Side-chain substitutions in a nanobody designed against cysteine dioxygenase

The target was cysteine dioxygenase, an iron enzyme that oxidizes cysteine. All structures and binding effects described here were computed, and none was measured.

Target sequence: MSFIAPNPAPPAKPLAAPLAAMLADIAAAARAPEAERPGRVAAAIAPYLAVPDLLAPGACPCNPERYVRHLLHADPAGGYAVVALAWRPGQMSPVHAHRTWCALGVYRGTLTEGHYAPGTSGTPRQTGSVLRPRGATCHGPADPALIHRLANLSGEEAVSIHVYGVPYERFGADVNLVYAD

Starting nanobody sequence: QVQLVESGGGLVQPGGSLRLSCAASGSTSGTYPRGWYRQAPGKQRELVAHISIFDYALYADSVKGRFTISRDNAKNTVYLQMNSLKPEDTAVYYCNEALDDDFFGPVGDDDDYSSWGQGTQVTVSS

Backbone model:
Amino acid sequence: MSFIAPNPAPPAKPLAAPLAAMLADIAAAARAPEAERPGRVAAAIAPYLAVPDLLAPGACPCNPERYVRHLLHADPAGGYAVVALAWRPGQMSPVHAHRTWCALGVYRGTLTEGHYAPGTSGTPRQTGSVLRPRGATCHGPADPALIHRLANLSGEEAVSIHVYGVPYERFGADVNLVYAD
Amino acid sequence: QVQLVESGGGLVQPGGSLRLSCAASGSTSGTYPRGWYRQAPGKQRELVAHISIFDYALYADSVKGRFTISRDNAKNTVYLQMNSLKPEDTAVYYCNEALDDDFFGPVGDDDDYSSWGQGTQVTVSS
């Protein structure tokens, strides 16, 4: 299954001003050289994480079965896409690294990021964890040694904003390098 | 539960146009991702077009440039404008409402939380 950037159809309604501003700042940051891009994109996200109406109330519903993506924007040139991830309490990603550069910021709630090192038998070993409350950001290059897991271990729903350096239609195959738990 | 009702299908000659509509009603009338899928006889159901809750639209390669998805939130209705129709577009067209934009797996991976219409037939024949 593949998608191509859409022919223009006007949005049914205008984007909220803070979301449009964040997306514009991300687009500008995404033009940076690739080595600098993840950090600049994270910096572009950061000021918006405290804006209460960045995303409309109810805009990123959770799925009871697993964390889910909500598509906010895809670069028409195919260089990146921006998603919000929605997490009920107890939901977590697999242990993974990234096949592309990435940046994220926590918009609502708190996530726990587990850090892992490659194991000698191919099973990563956890080396630590960090709480990522609202306003926290992180970023990284495409590096199979940078292994982590995000989890919502709190009692409330969480939302995080993520940018990955591939077209959205490639998110199923070209973002995560998944390891066995 | 959301009920989805498609309309606007029919018989059309190659090169013609149709506009499909999908009205949503029920206890949940908020903004959710919506999509159009199609299934030709003997084939798997395939995604045609998708619109996110933020109005970003995506299209299958086979329909790019010819089909346009849009929605009117005041009417809880999503549309598929189909231009330059080809015999290969002949199928039953289904609309859906999903909780999210994760459509990379087989159709129906989280069926318990997606709603589907009953379908409308589009036939493109000379």

Residues are numbered sequentially along each chain, without an antibody numbering scheme.

The starting design lay across the target strand running from V68 to A74. From CDR3, D101 hydrogen-bonded to the backbones of target R69 and L71, D102 and D110 formed salt bridges with target arginines, and F103 and F104 rested against target Y168. From CDR2, Y56 covered the end of the strand, while F54 met a largely hydrophobic patch including target L19 and L72.

1. The first mutant combined S52→H in CDR2 with D100→Y in CDR3. Predicted affinity fell sharply, and no reliable pose emerged. S52 had hydrogen-bonded to the backbone of target L71, and D100 had touched target V68. Either new ring may have been too bulky so close to the strand.

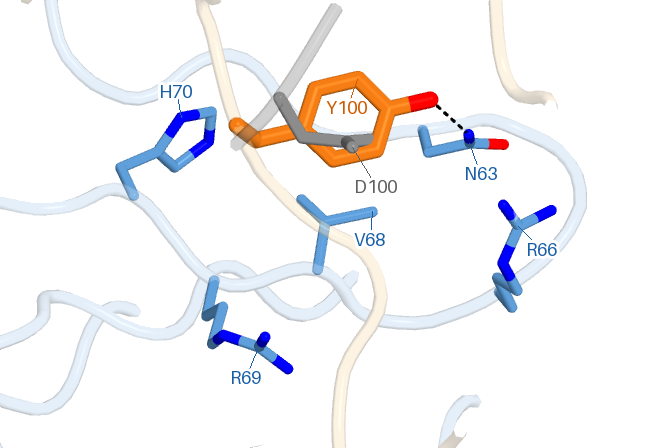
D100→Y near target R66, V68 and R69, with the old side chain in gray, the new one in orange and target residues in blue. Only one of the repeated predictions is pictured each time, with dashes for its possible hydrogen bonds; a bond that most other predictions lack is treated as absent in the text.

2. With D55→E and Y56→L in CDR2, the modelled interaction became much weaker. The complex could not be placed with confidence. D55 had touched target P11 and A12, while Y56 had covered target L71, H73 and A74. Leucine lacks tyrosine's flat ring and hydroxyl, a plausible cost, although the longer acid may also have contributed.

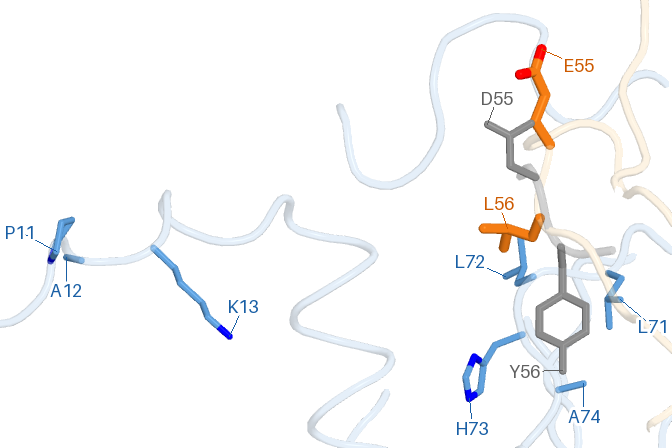
Y56→L and D55→E beside target P11, A12 and L71 to A74.

3. The mutant carrying L58→F in CDR2 and F103→N in CDR3 was far inferior by the score. Its binding geometry was uncertain. Both original residues had lain against target Y168, so one substitution may have crowded that ring while the other removed nonpolar cover.

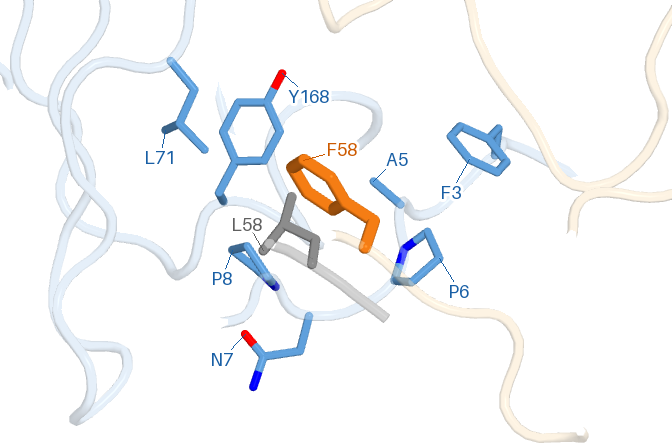
L58→F near target P6, P8, L71 and Y168.

4. Y32→D in CDR1, joined by F103→L and Y113→S in CDR3, greatly lowered predicted affinity. No dependable pose remained. The binder had given up aromatic rings that met target P61, Y168 and E65, respectively, and the individual costs could not be separated.

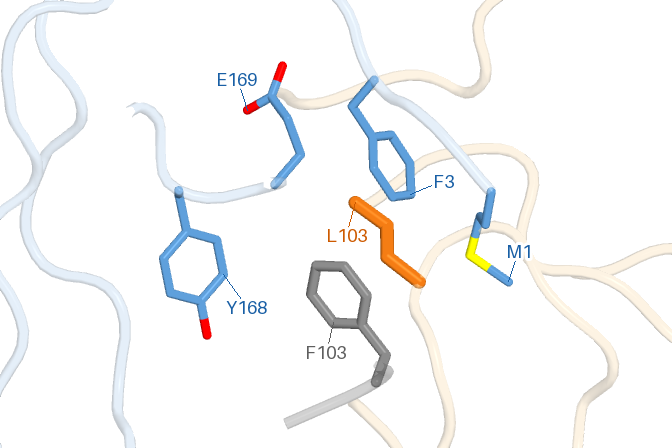
F103→L, laid onto the earlier design's pose, near target F3, Y168 and E169.

5. Y56→W, F103→V and G105→R together made the modelled interaction stronger, and this mutant became the best design so far. W56 still covered the strand but also reached target P8 through P11, and its hydrogen bond went to the backbone of target L72 instead of A74. Binder A57 gained a backbone hydrogen bond with target A9. Tryptophan's broad ring suits proline-rich surfaces and probably helped, though it was not tested alone. V103 touched target P6 instead of Y168. The gain came despite R105 lying near the like-charged target R66, with which binder D102 lost its salt bridge.

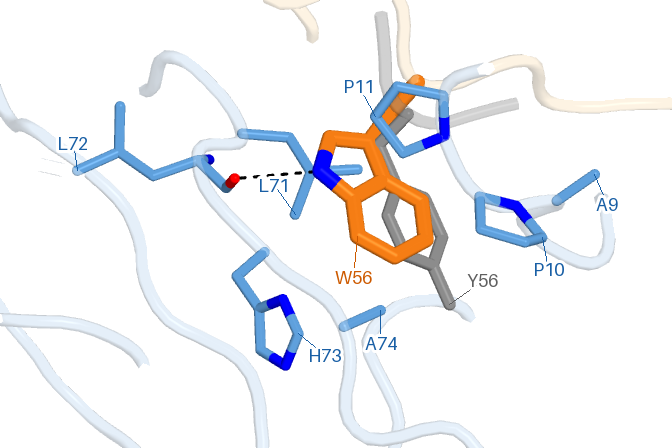
Y56→W beside target A9 to P11 and L71 to A74.

6. The next mutant added I53→V, L99→N and D102→Y. Predicted affinity dropped steeply, leaving no trustworthy pose. I53 had contacted target A59 and P61, L99 had met target N63, and D102 had paired with target R69. Tyrosine cannot form that salt bridge, which offers one possible explanation.

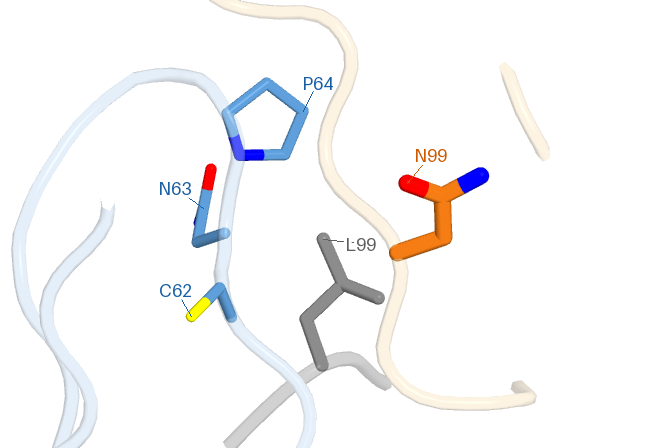
L99→N, laid onto the earlier design's pose, near target C62, N63 and P64.

7. F54→M in CDR2 and V107→L in CDR3 gave a mutant superior by the score, and both were carried forward. F54 had rested against target L19, L55, C60 and L72, whereas M54 only grazed its surroundings. Position 107 had no persistent contact with either side chain. Binder D100, however, gained a hydrogen bond to the backbone of target R69. Flexible methionine may have let the binder settle against the strand, but the local contacts alone did not explain the improvement.

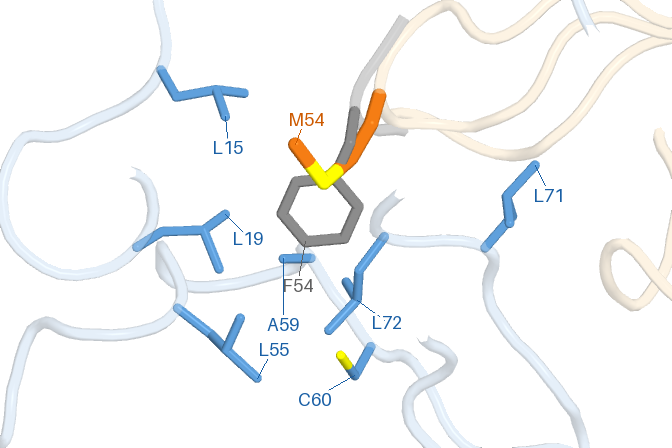
F54→M among target L15, L19, L55, C60 and L72.

8. When I53→R, M54→S and D55→Y were introduced together, the modelled interaction grew far weaker. No pose could be assigned reliably. The substitutions put a charge where the binder had met target A59 and P61, a small polar group facing target leucines, and a large ring by target P10. Any of these could have been a poor match.

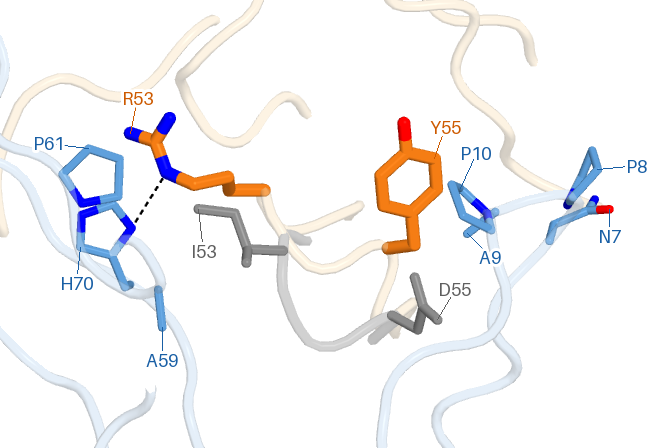
I53→R and D55→Y near target N7 to P10, A59 and P61.

9. F104→L with R105→W caused a large fall in predicted affinity. The model found no convincing placement. F104 had lain against target Y168, E169 and G172, a surface that leucine may cover less well. Removing the positive charge near target R66 was not enough to rescue the pair, and tryptophan may have brought crowding of its own.

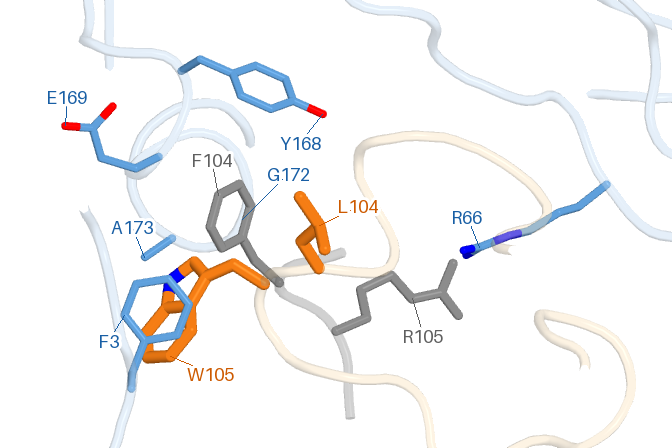
F104→L and R105→W near target R66, Y168, E169 and G172.

10. A mutant with F104→N and S114→A, both in CDR3, was inferior by the score. N104 hydrogen-bonded to the backbone of target E169 but lost the ring's broader contact. Position 114 made no lasting contact before or after, so the new bond seemed a poor exchange for the nonpolar surface.

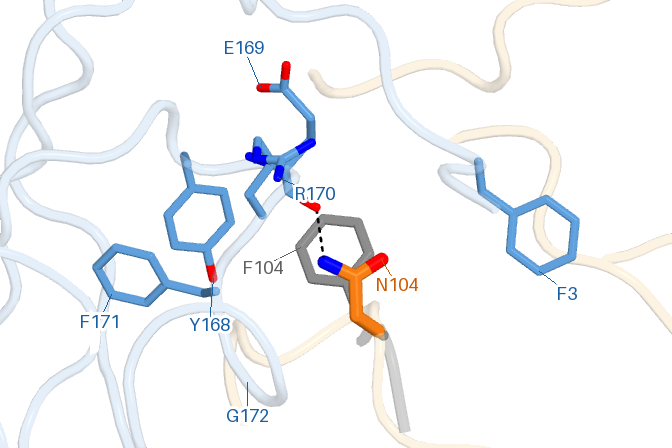
F104→N beside target Y168 to G172.

11. F104→N was then paired with V103→I, and predicted affinity fell. N104 bonded to the backbones of target E169 and F171, while neither V103 nor I103 held a stable contact. Binder R105 also came near the like-charged target R69. A second loss with asparagine supported the inference that position 104 preferred its ring.

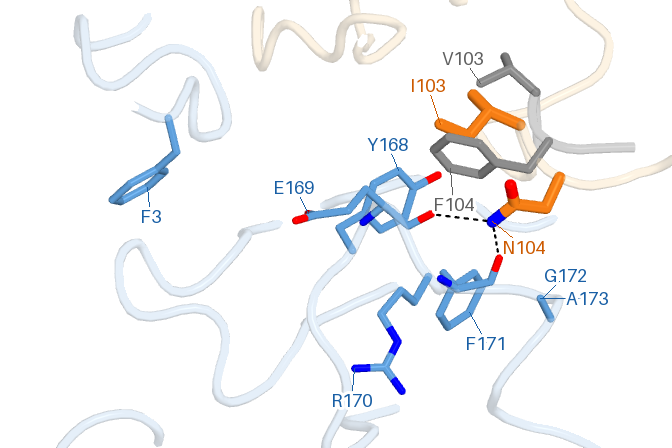
F104→N and V103→I near target F3 and Y168 to A173.

12. Two conservative substitutions, D55→N and D101→E, left the modelled interaction much weaker. The pose became indeterminate. D55 had only skimmed target A9 to P11 and K13, but D101 had hydrogen-bonded with target R69, L71 and Y168. Glutamate keeps the charge but moves it farther out, which could have upset this close fit.

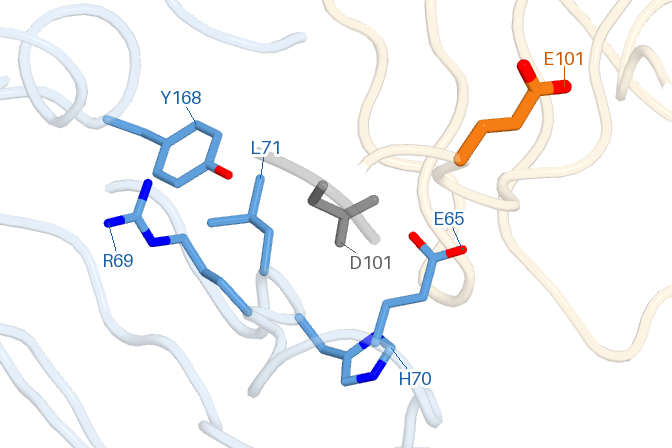
D101→E, laid onto the earlier design's pose, near target R69, H70, L71 and Y168.

13. I53→V was combined with the reversions M54→F and W56→Y. The result was inferior by the score, and the pose shifted. V53 lost contact with target A59 and P61, and although F54 met target L19 and L72, Y56 did not reach the prolines that W56 had covered. The backbone bonds to target A9 and R69 also disappeared, consistent with W56 and M54 having supported them.

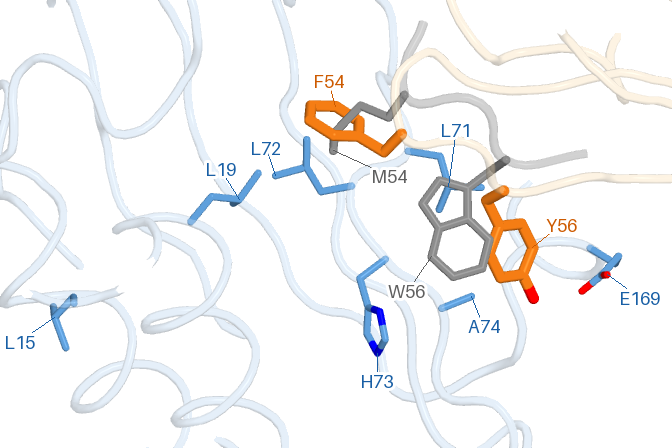
W56→Y and M54→F near target L15, L19 and L71 to A74.

14. Predicted affinity fell a long way with D55→Y and F104→Y. No credible pose was obtained. The added hydroxyl at 104 may have fitted badly against target Y168, E169 and G172. However, D55→Y, replacing a residue in light contact, had also appeared in mutant 8 and could have been responsible.

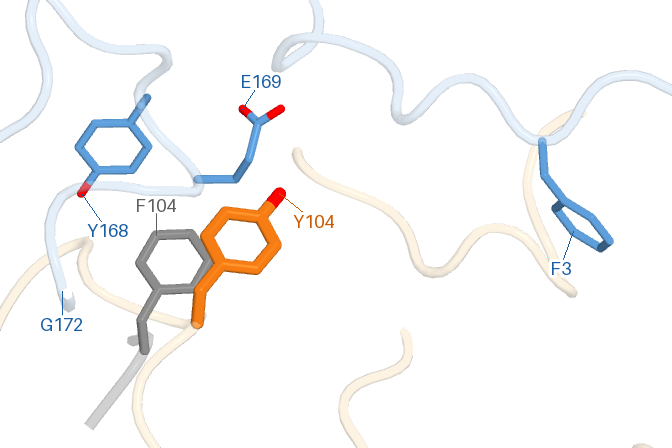
F104→Y near target F3, Y168, E169 and G172.

15. S52→Y together with D101→E was far inferior by the score. The binder's position was unresolved. S52 had only brushed target L71, and a ring there may have lacked room, as in mutant 1. Glutamate again threatened the hydrogen bonding of D101 to the strand, though neither substitution was isolated.

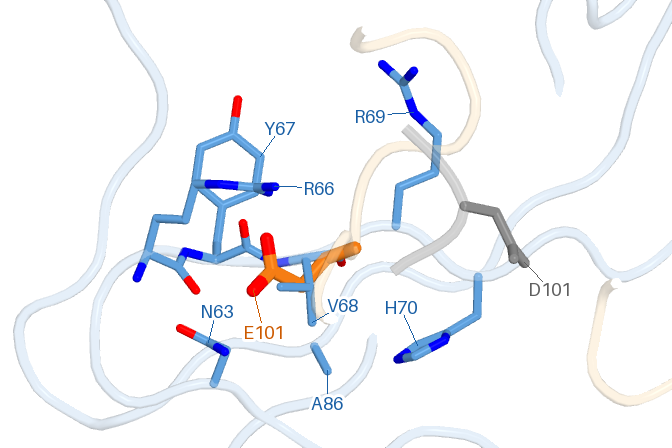
D101→E, laid onto the earlier design's pose, near target R66 to H70.

16. With I53→L and S114→A, predicted affinity rose, giving a new best design so far. L53 kept contact with target P61 but not A59, binder Y32 left target P61, and A114 had no persistent partner. The contacts did not account for the gain. Leucine may simply have suited the CDR2 conformation, or alanine may have acted indirectly.

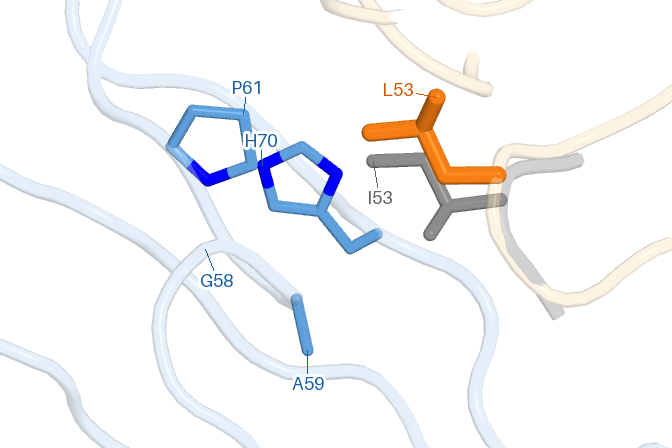
I53→L near target G58, A59, P61 and H70.

17. L99→M and Y113→T made the modelled interaction far weaker. The pose moved, and binder D102 lost its close packing with target R69. L99 had sat against target N63 and Y113 against target E65, but their replacements made only glancing contact. The original pair probably helped brace CDR3 on this target loop.

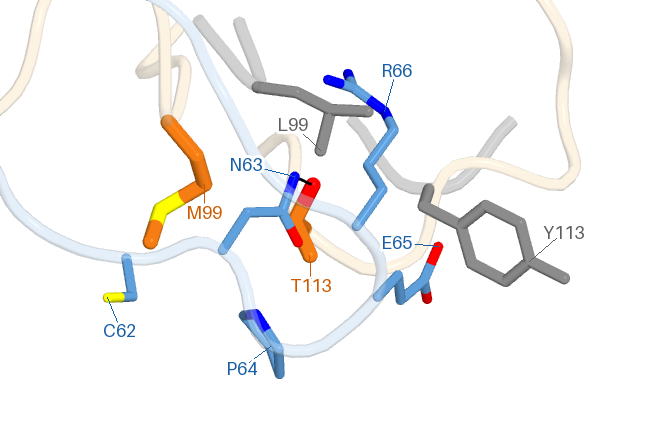
L99→M and Y113→T along target C62 to R66.

18. Combining L53→F, A57→L and Y113→F lowered predicted affinity greatly. F53 met target A59 instead of P61, L57 kept the backbone bond to target A9, and F113 still touched target E65. Farther away, binder D100 lost its hydrogen bond to target R69, and binder D102 its packing there. Added bulk in CDR2 may have disturbed CDR3 from a distance, although the missing hydroxyl at 113 could also have mattered.

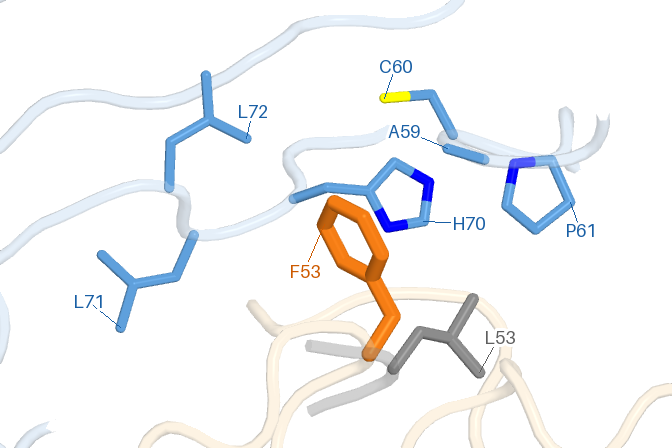
L53→F near target A59, C60, P61 and H70.

The best design overall was mutant 16, which carried I53→L, F54→M, Y56→W, F103→V, G105→R, V107→L and S114→A. It was far superior to the starting design by the score, and its interface was predicted with confidence.

Final nanobody sequence: QVQLVESGGGLVQPGGSLRLSCAASGSTSGTYPRGWYRQAPGKQRELVAHISLMDWALYADSVKGRFTISRDNAKNTVYLQMNSLKPEDTAVYYCNEALDDDVFRPLGDDDDYASWGQGTQVTVSS

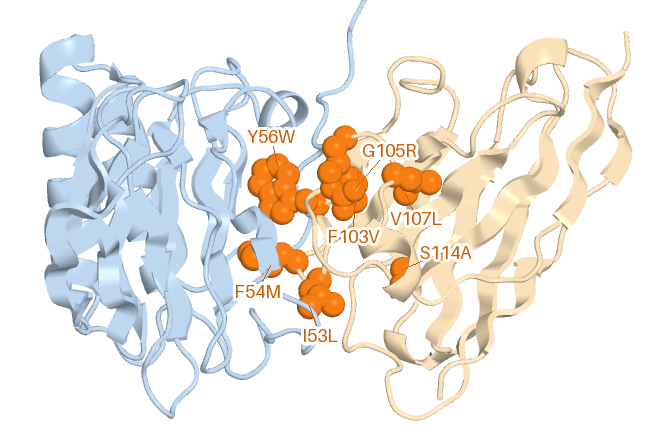
The final complex, with the target in pale blue, the binder in pale orange and side chains that differ from the start as orange spheres.

The predictions favor a binder that grips the target's V68 to A74 strand from both CDR2 and CDR3. In CDR2, they favor tryptophan at 56 to span the strand and target P8 to P11, an adjacent backbone bond from A57 to target A9, and aliphatic side chains at 53, 54 and 58. In CDR3, they favor aspartates at 100 to 102 and 110, which supply hydrogen bonds to the strand and salt bridges to target R66 and R69. Phenylalanine at 104 suits target Y168 and E169, while L99 and Y113 suit target N63 and E65.

The changes to avoid, by these predictions, are rings at 52, tyrosine at 55, glutamate at 101, smaller side chains at 56 and replacement of F104 or Y113. Because every mutant combined substitutions, these preferences remain inferences, firmest where different mutants agreed.